The target is the co-chaperone DjlA N-terminal domain-containing protein from Chitinophagaceae.

Target sequence: MRSFYNQATPTLTPIAPFSYVPSNEHAAWFAIAYTIACINGDISEEARKTFCKLITSKSFFSGHQTLDYFFELKKISDLLPPKEIIRAAARLINPENAPTLFCIIVEILLTKGYLTRKEENLLDYLSLRLALDDNLTDKITEVLLIKNKGNWIS

Starting binder sequence: MDDRREEIIKLLKEAYAETGSVSEEEIEEFAKEFLDKVEERGYEDISLDEALLFGSNFISEVARSQQ

Co-folded model of the target and the binder:
């Protein structure tokens, strides 16, 4: 079993003997969003508040205990690289919800007003796995950059 | 451990003390239930920020489900 590296030197052997399947679409949403939000390390206070607001306040998650999805993810987060988590979880995302999920994640990342190269690369991967149109994801990113301009210009 | 558990409970109570929709005693009960679930799953390394994030969500959902 090869170790997991977040954008480190690629391994020749992917993680194969463990099949990660989120328990439902809600768990998959959570897994993708949290994994991407933490790509630069621990989640910042501003990103944490935005994540909580967008997960807790979304009617999609009403009646759900996101603690259960957090624990589900934590069992495998040390075992799988972020892209493997995204690949497995994206299979459970209803295509009608994919643009919404992408918007939420970009908004969480843009709490600091810009996207890092690691974040851009991971968003490109997510878009691929959600089968999103490049024109749509470009529009989403552009609008949210405009919305959040005051966070990094000042 | 016990000091960290008490700190998390204290912070969750402070975050919800002014809402008025859930009594401070209920907030404490829900925070303890949250932490019991964390311990049952063996996640002793939960960060304070993670505990506040998921504890706040847990309390809100439990309180909502009881209405």
């Amino acid at each position: 079993m090869r170790s997991f590296y977040n954008q480190a030197t690629p391994t020749l052997t992917p993680i194969a003997p463990f099949s990660y399947v989120p328990s439902n679409e809600h768990a998959a949403w959570f897994a993708i969003a949290y994994t991407i939000a933490c790509i630069n390390g621990d989640i910042s206070e501003e990103a944490r508040k935005t994540f909580c607001k967008l997960i807790t306040s979304k009617s999609f998650f009403s009646g759900h205990q996101t603690l259960d999805y957090f624990f589900e993810l934590k069992k495998i987060s040390d075992l799988l690289p972020p892209k493997e988590i995204i690949r497995a979880a994206a299979r459970l995302i209803n295509p009608e919800n994919a643009p919404t999920l992408f918007c939420i994640i970009v908004e969480i990342l843009l709490t600091k007003g810009y996207l890092t190269r690691k974040e851009e690369n991971l968003l490109d991967y997510l878009s691929l796995r959600l089968a999103l149109d490049d024109n749509l994801t470009d529009k989403i990113t552009e609008v949210l950059l405009i919305k959040n301009k005051g966070n990094w210009i000042s | 451990m016990d000091d960290r558990r008490e700190e998390i409970i204290k912070l969750l109570k402070e975050a919800y003390a002014e809402t008025g929709s859930v009594s401070e005693e209920e907030i404490e009960e829900f925070a303890k239930e949250f932490l019991d679930k964390v311990e049952e799953r063996g996640y002793e390394d939960i960060s304070l920020d993670e505990a506040l994030l998921f504890g706040s969500n847990f309390i809100s959902e439990v309180a909502r489900s009881q209405q």

All structures and binding outcomes described here come from a structure prediction model, not from measurements.

The first variant combines D49T, L53P and F54Y in the binder's third helix. Asp49 grazes the target's Ile43 and Arg48, Leu53 rests against target Tyr34, Arg48, Phe51 and Cys52, and Phe54 meets target Phe30, Tyr34 and Phe70. Predicted binding is weaker, so the starting design remains the running best. No reliable pose emerges. Proline may disrupt the helix, but its effect cannot be separated from the other edits.

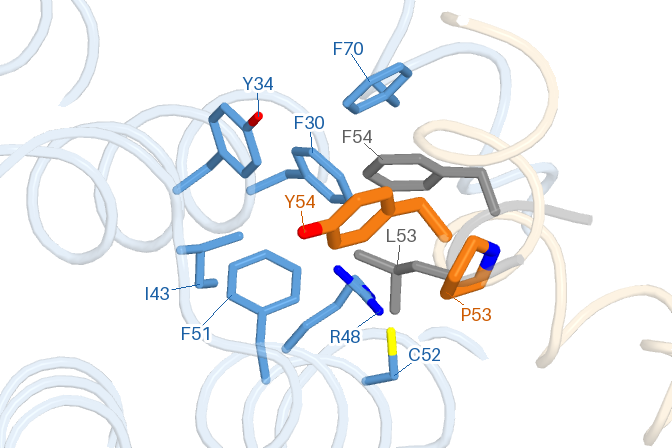
F54Y and L53P beside target Phe30, Tyr34, Phe51 and Phe70, with old side chains in gray, new ones in orange and target residues in blue. Here and below, any dashes link polar atoms that lie close in one sampled model; some don't hold up in repeat predictions, and the text doesn't count them.

E24D shortens a glutamate in the binder's second helix that has no lasting contact with the target. Predicted affinity is essentially unchanged, and the edit is not kept. Asp24 finds no partner either, as expected for a conservative swap away from the interface.

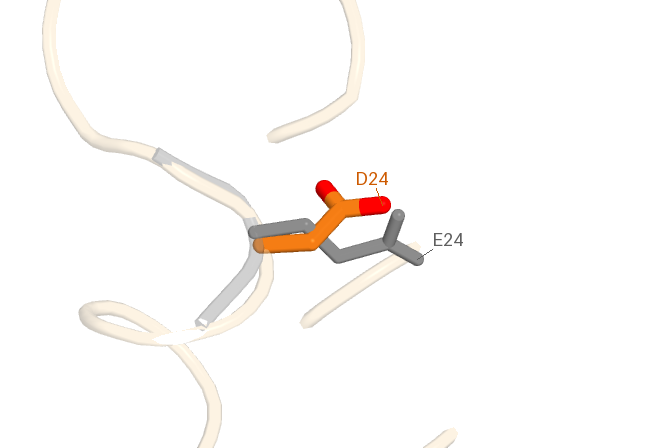
E24D, with the old binder laid onto the new pose and no target residue near enough to draw.

Next come Y43F and D49E. The binder's Tyr43, in a loop, lies against target Phe70, Phe71 and Lys74, while its Asp49 only skims the surface. The pair is predicted to be tolerated, without a gain, and is set aside. Phe43 retains target Phe71 and Lys74, and Glu49 brushes target Asp42 and Arg48. The tyrosine hydroxyl appears dispensable.

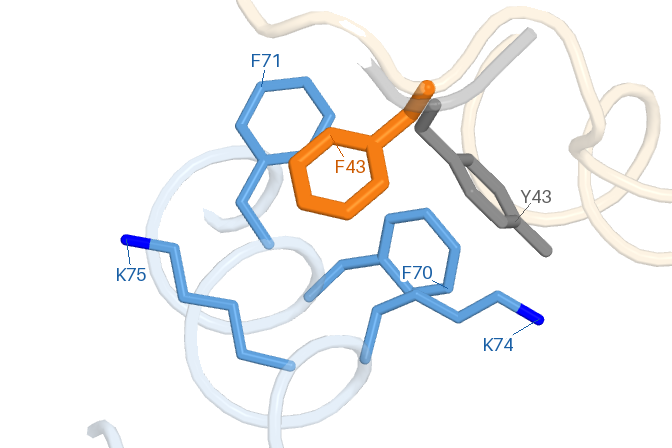
Y43F with target Phe70, Phe71, Lys74 and Lys75.

R41K, I46R and R64E are tried together. The binder's Arg41 forms a salt bridge with target Asp68 and leans on Phe71, its loop residue Ile46 contacts target Phe70, and its Arg64 just reaches target Ser62. The variant comes out behind in the prediction and is dropped. It cannot be placed on the target with confidence. One possible cause is the charge at position 46, where a hydrophobic side chain had covered an aromatic ring.

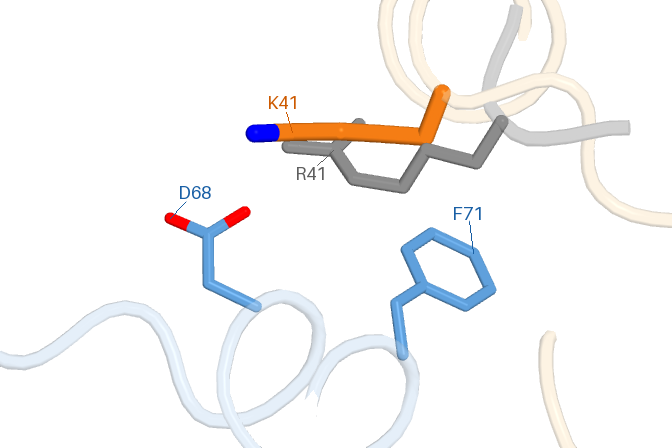
R41K with target Asp68 and Phe71.

E61F replaces a third-helix glutamate that hydrogen-bonds to the backbone of target Gly63. Predicted binding is about the same, and the running best stands. The new ring settles against target Gln65, while the binder's Phe58 loses its contact with that residue, so gains and losses may cancel.

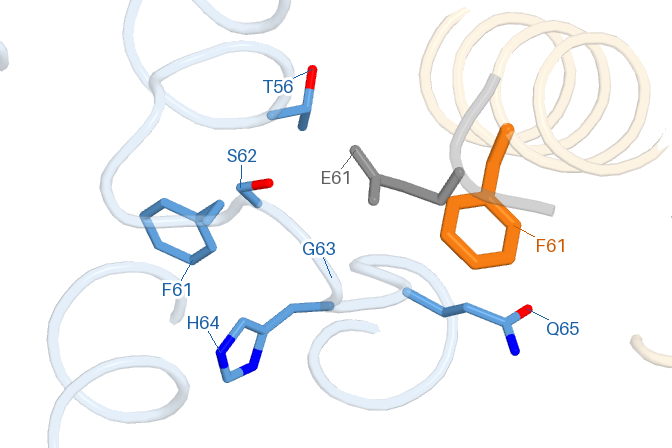
E61F with target Thr56, Gly63, His64 and Gln65.

L53M alters the binder leucine seated among target Tyr34, Arg48, Phe51 and Cys52. The variant draws level in the prediction and is not adopted. Met53 trades target Cys52 for Ile43, and binder Phe58 again leaves target Gln65. This site seems to accept either flexible hydrophobic side chain.

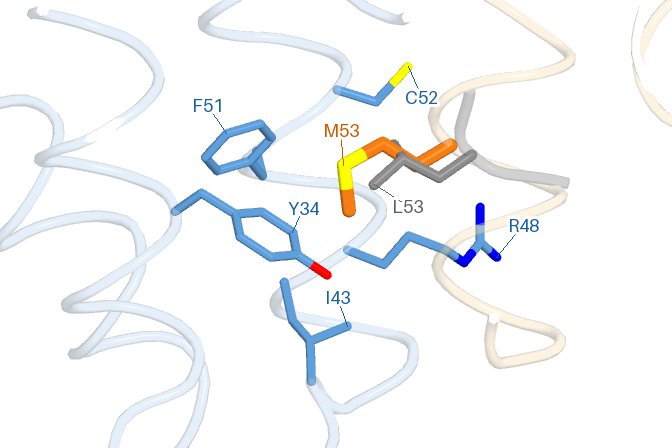
L53M among target Tyr34, Ile43, Arg48, Phe51 and Cys52.

Another variant carries Y43H, I46E and E61Y. Between them, the binder's Tyr43 and Ile46 cover target Phe70, Phe71 and Lys74, and its Glu61 bonds to the backbone of target Gly63. Predicted affinity is lower, and the edits are discarded. There is no dependable pose to inspect. A charge at position 46 again accompanies a loss, which is suggestive, although neither variant tests it alone.

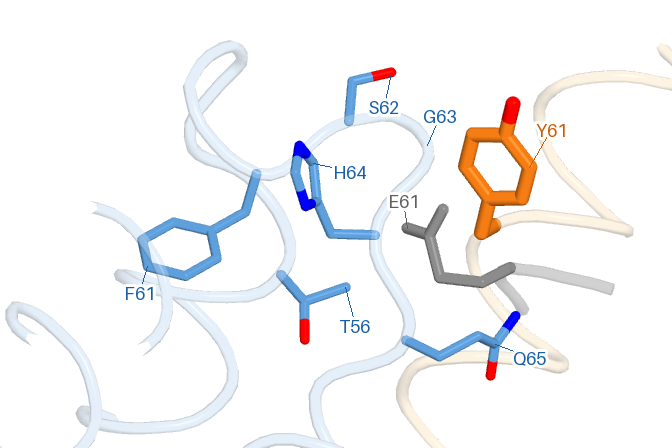
E61Y near target Gly63, His64 and Gln65, with the variant laid onto the earlier design's pose.

F54V puts a small branched side chain in place of the binder ring that meets target Phe30, Tyr34 and Phe70. Predicted binding is much stronger, and this variant becomes the running best. Val54 contacts target Leu67 and Phe70. Further along the helix, binder Phe58 gains target Leu67, and binder Glu61 gains target Thr56 and Gln65. Meanwhile, binder Leu53 leaves target Cys52, and binder Asn57 gives up its packing and backbone hydrogen bond with target Thr66. The rigid phenylalanine was probably too bulky for this aromatic patch, and removing it may let the helix seat differently.

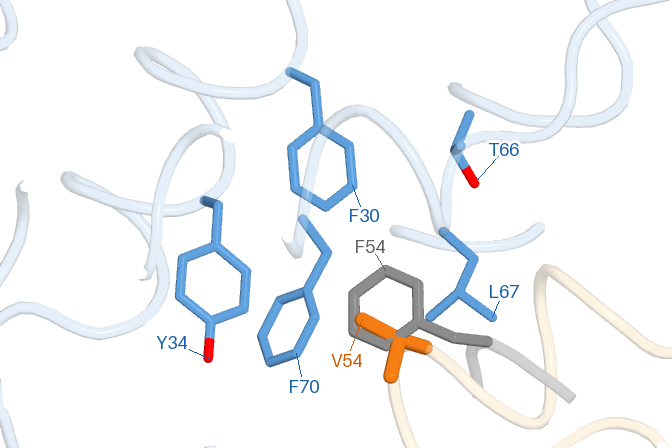
F54V with target Phe30, Tyr34, Thr66, Leu67 and Phe70.

On this background come D49A and L52I. The binder's Asp49 lightly touches target Gly41, Asp42 and Ile43, and its Leu52 lies along target Arg48. The pair is predicted to be damaging and is left out. Ala49 still grazes target Ile43, and Ile52 still meets target Arg48, so the contacts do not explain the loss.

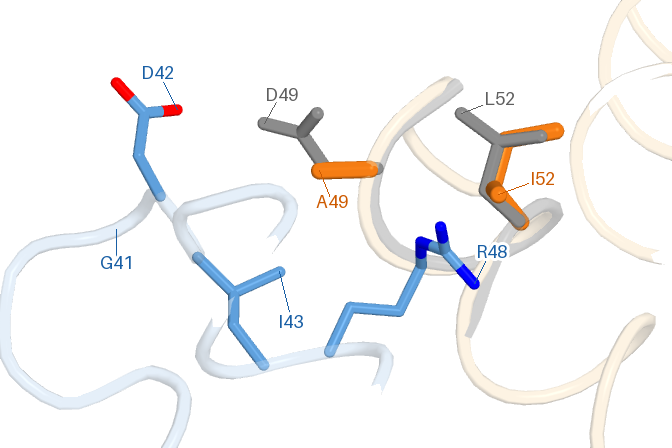
D49A and L52I with target Gly41, Asp42, Ile43 and Arg48.

E18P and E61L replace two binder glutamates. Glu18, in the first helix, brushes target Lys49. Glu61 now contacts target Thr56, Gln65 and Thr66, hydrogen-bonding to both the backbone and side chain of Thr66. Predicted affinity is lower, leaving the running best unchanged. Pro18 has no persistent contact, and Leu61 keeps the packing but cannot make those hydrogen bonds. Although binder Phe58 gains target Gln65, the missing bonds or a proline within a helix could account for the result.

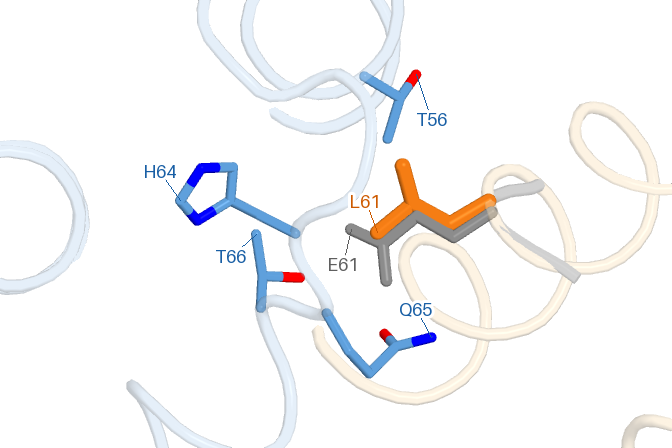
E61L with target Thr56, His64, Gln65 and Thr66.

V54M and N57I lie about a turn apart in the binder's third helix. Val54 touches target Leu67 and Phe70, and Asn57 touches target Thr56. The variant comes out ahead in the prediction, and both edits are carried forward. Met54 adds target Phe30 and Thr66, while Ile57 nestles against target Cys52, Ile55 and Thr66. Binder Asp49 gains a salt bridge to target Arg48 and a hydrogen bond to the backbone of target Ile43, and binder Glu50 closes on target Tyr34. In exchange, binder Arg41 loses its salt bridge, and Glu61 leaves target Thr56 and Gln65. Fuller hydrophobic packing is a likely reason for the gain, though neither edit can be credited alone.

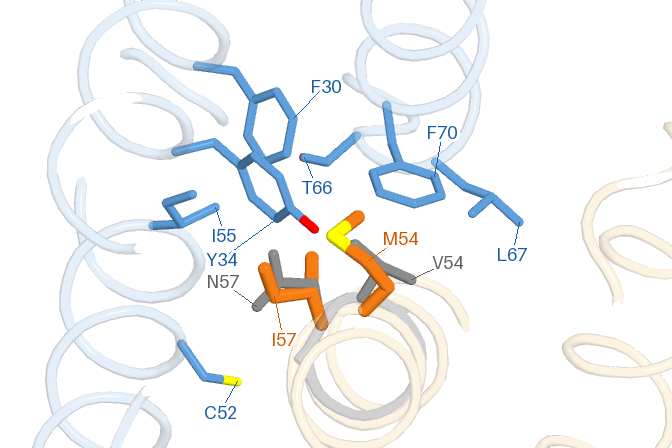
V54M and N57I with target Phe30, Cys52, Ile55, Thr66, Leu67 and Phe70.

D49S, L53V and M54Y follow. The binder's Asp49 engages target Ile43 and Arg48, Leu53 sits against target Tyr34, Arg48 and Phe51, and Met54 spans target Phe30, Thr66, Leu67 and Phe70. Predicted binding is far weaker, and the variant is rejected. Ser49 keeps the backbone bond but not the salt bridge, and Val53 retains leucine's partners. Tyr54 takes up the original phenylalanine's contacts, while binder Glu50 loses target Tyr34 and Ile57 shifts from target Thr66 to Phe30. Crowding by a ring at position 54 would fit the F54V result, but the other edits may contribute.

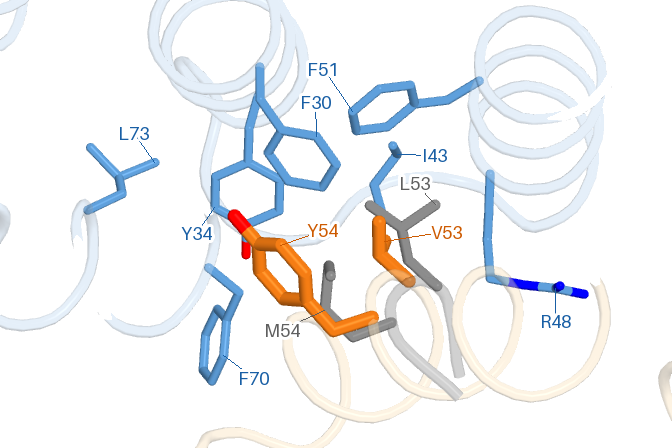
M54Y and L53V with target Phe30, Tyr34, Arg48, Phe51 and Phe70.

E50R and M54K introduce positive charges into the binder's third helix. Glu50 hydrogen-bonds to target Tyr34 and forms a salt bridge with Lys74, while Met54 occupies the patch around target Phe30, Leu67 and Phe70. The variant falls far behind in the prediction and is not kept. No trustworthy pose results. Plausibly, Arg50 repels target Lys74, and Lys54 would have to bury its charge among nonpolar groups.

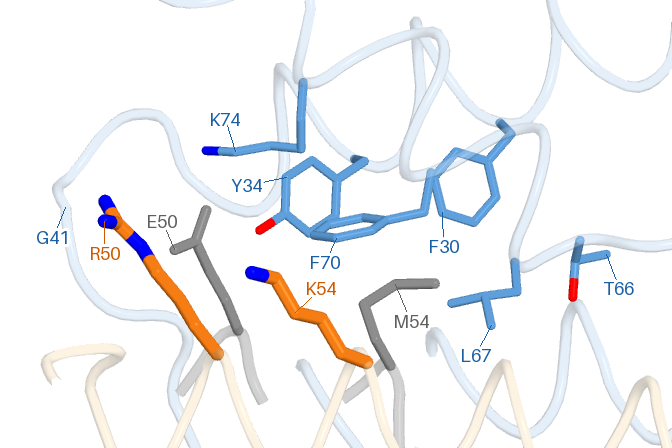
M54K and E50R with target Phe30, Tyr34, Leu67, Phe70 and Lys74.

The next variant brings together R41Q, Y43L and D49S. The binder's Arg41 rests on target Phe71, and Tyr43 on target Phe71 and Lys74. Binder Asp49 bonds to target Ile43 and Arg48 and lies close to the similarly charged Asp42. Predicted affinity is higher, making this the running best. Gln41 and Leu43 keep their predecessors' partners, and Ser49 now hydrogen-bonds to target Asp42. Relief of charge repulsion may outweigh the lost salt bridge, although serine's share of the gain is not isolated.

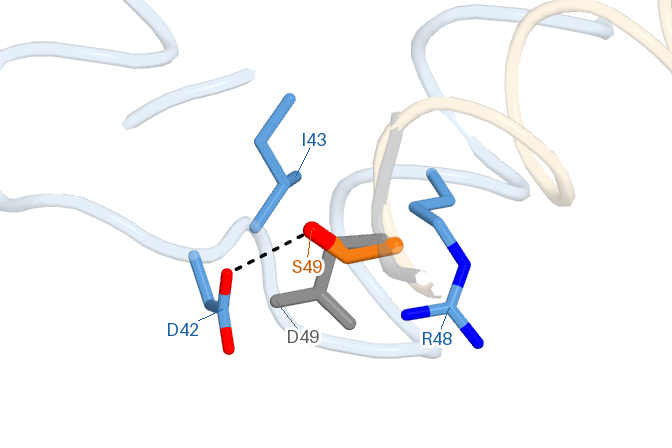
D49S with target Asp42, Ile43 and Arg48.

S56Q lengthens a third-helix residue of the binder that touches target Cys52. The edit is predicted to be tolerated but no improvement, and it is not retained. Gln56 meets the same cysteine, so its extra reach apparently adds little.

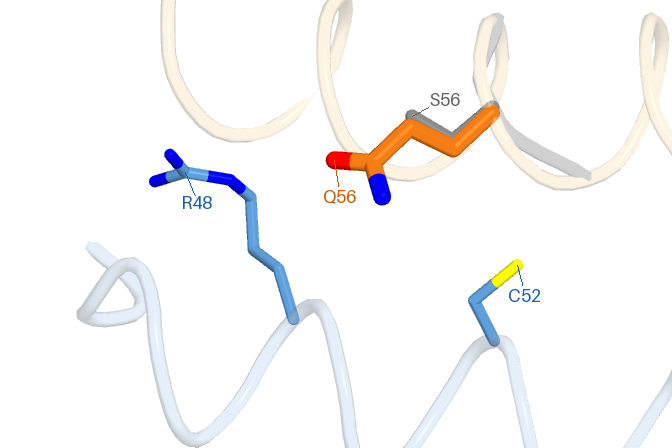
S56Q with target Arg48 and Cys52.

L43M, E50D and M54L each preserve a side chain's general character. The binder's Leu43 contacts target Phe71 and Lys74, Glu50 links target Tyr34 and Lys74, and Met54 covers target Phe30, Thr66, Leu67 and Phe70. Predicted binding hardly changes, and the running best stays. Met43 keeps the same partners, and Leu54 keeps all but target Thr66. Asp50 holds the bond to target Tyr34 and reaches Phe70, but lacks the salt bridge. Binder Ser49 moves its hydrogen bond from target Asp42 to the Ile43 backbone. These positions seem to allow modest changes of shape when the chemistry is preserved.

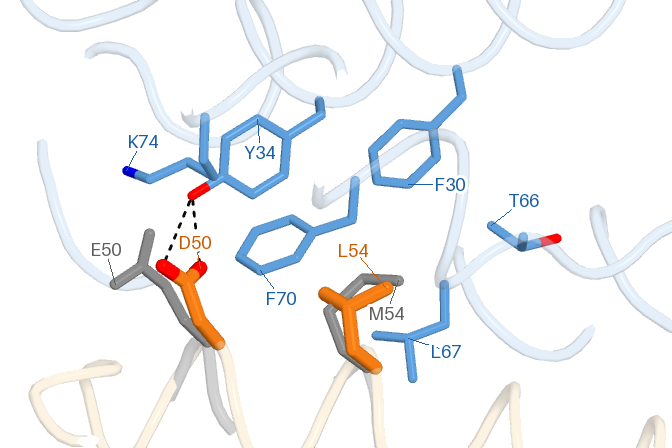
M54L and E50D with target Phe30, Tyr34, Leu67, Phe70 and Lys74.

E61Q removes the charge from the binder glutamate that hydrogen-bonds to target Thr66. Predicted affinity stays level, and the edit is not taken up. Gln61 maintains the bonds to Thr66 and also bonds to the backbone of target His64, suggesting that the negative charge is not needed here.

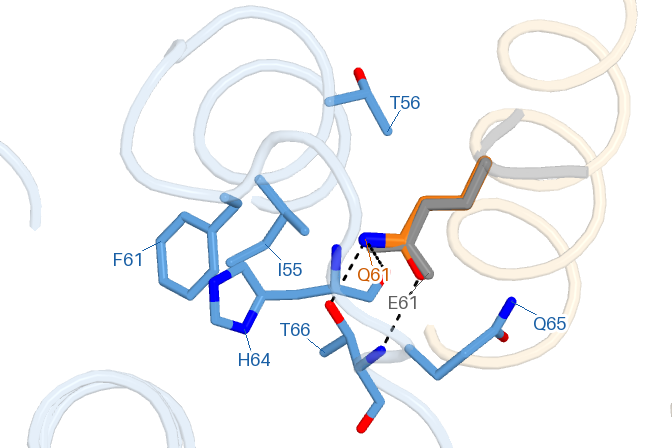
E61Q with target Thr56, His64, Gln65 and Thr66.

The best design overall differs from the start by R41Q, Y43L, D49S, F54M and N57I, and its predicted binding is far stronger, with a confidently modelled interface.

Final binder sequence: MDDRREEIIKLLKEAYAETGSVSEEEIEEFAKEFLDKVEEQGLEDISLSEALLMGSIFISEVARSQQ

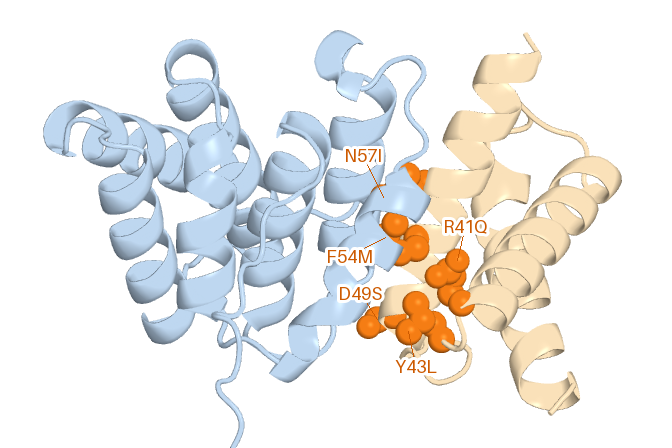
The whole final complex, with the target in pale blue, the binder in pale orange and side chains that differ from the start as orange spheres.

For this target, the predictions favor a binder whose third helix presents an aliphatic center with polar groups around it. Binder position 54 gives the clearest lesson. Facing target Phe30, Leu67 and Phe70, it suits valine, methionine or leucine, whereas phenylalanine does much worse than valine, and variants containing tyrosine or lysine fall behind. Beside it, position 53 accepts leucine or methionine, and isoleucine at 57 is favored together with Met54. The binder's Phe34, Lys37, Val38, Gln41, Leu43, Ile46 and Phe58 extend the packing over target Leu67, Phe70, Phe71 and Lys74, and position 43 accommodates several hydrophobic shapes.

Around that center, the predictions favor an acidic residue at binder position 50 that can bond to target Tyr34 and, with less certainty, a small neutral hydrogen-bonding residue at 49 beside target Asp42. Either glutamate or glutamine at 61 can bond to target Thr66. The features to avoid are an aromatic ring at 54 and, judging only from combined edits, a charge at 46, a positive charge at 50 or 54, and proline within the helices.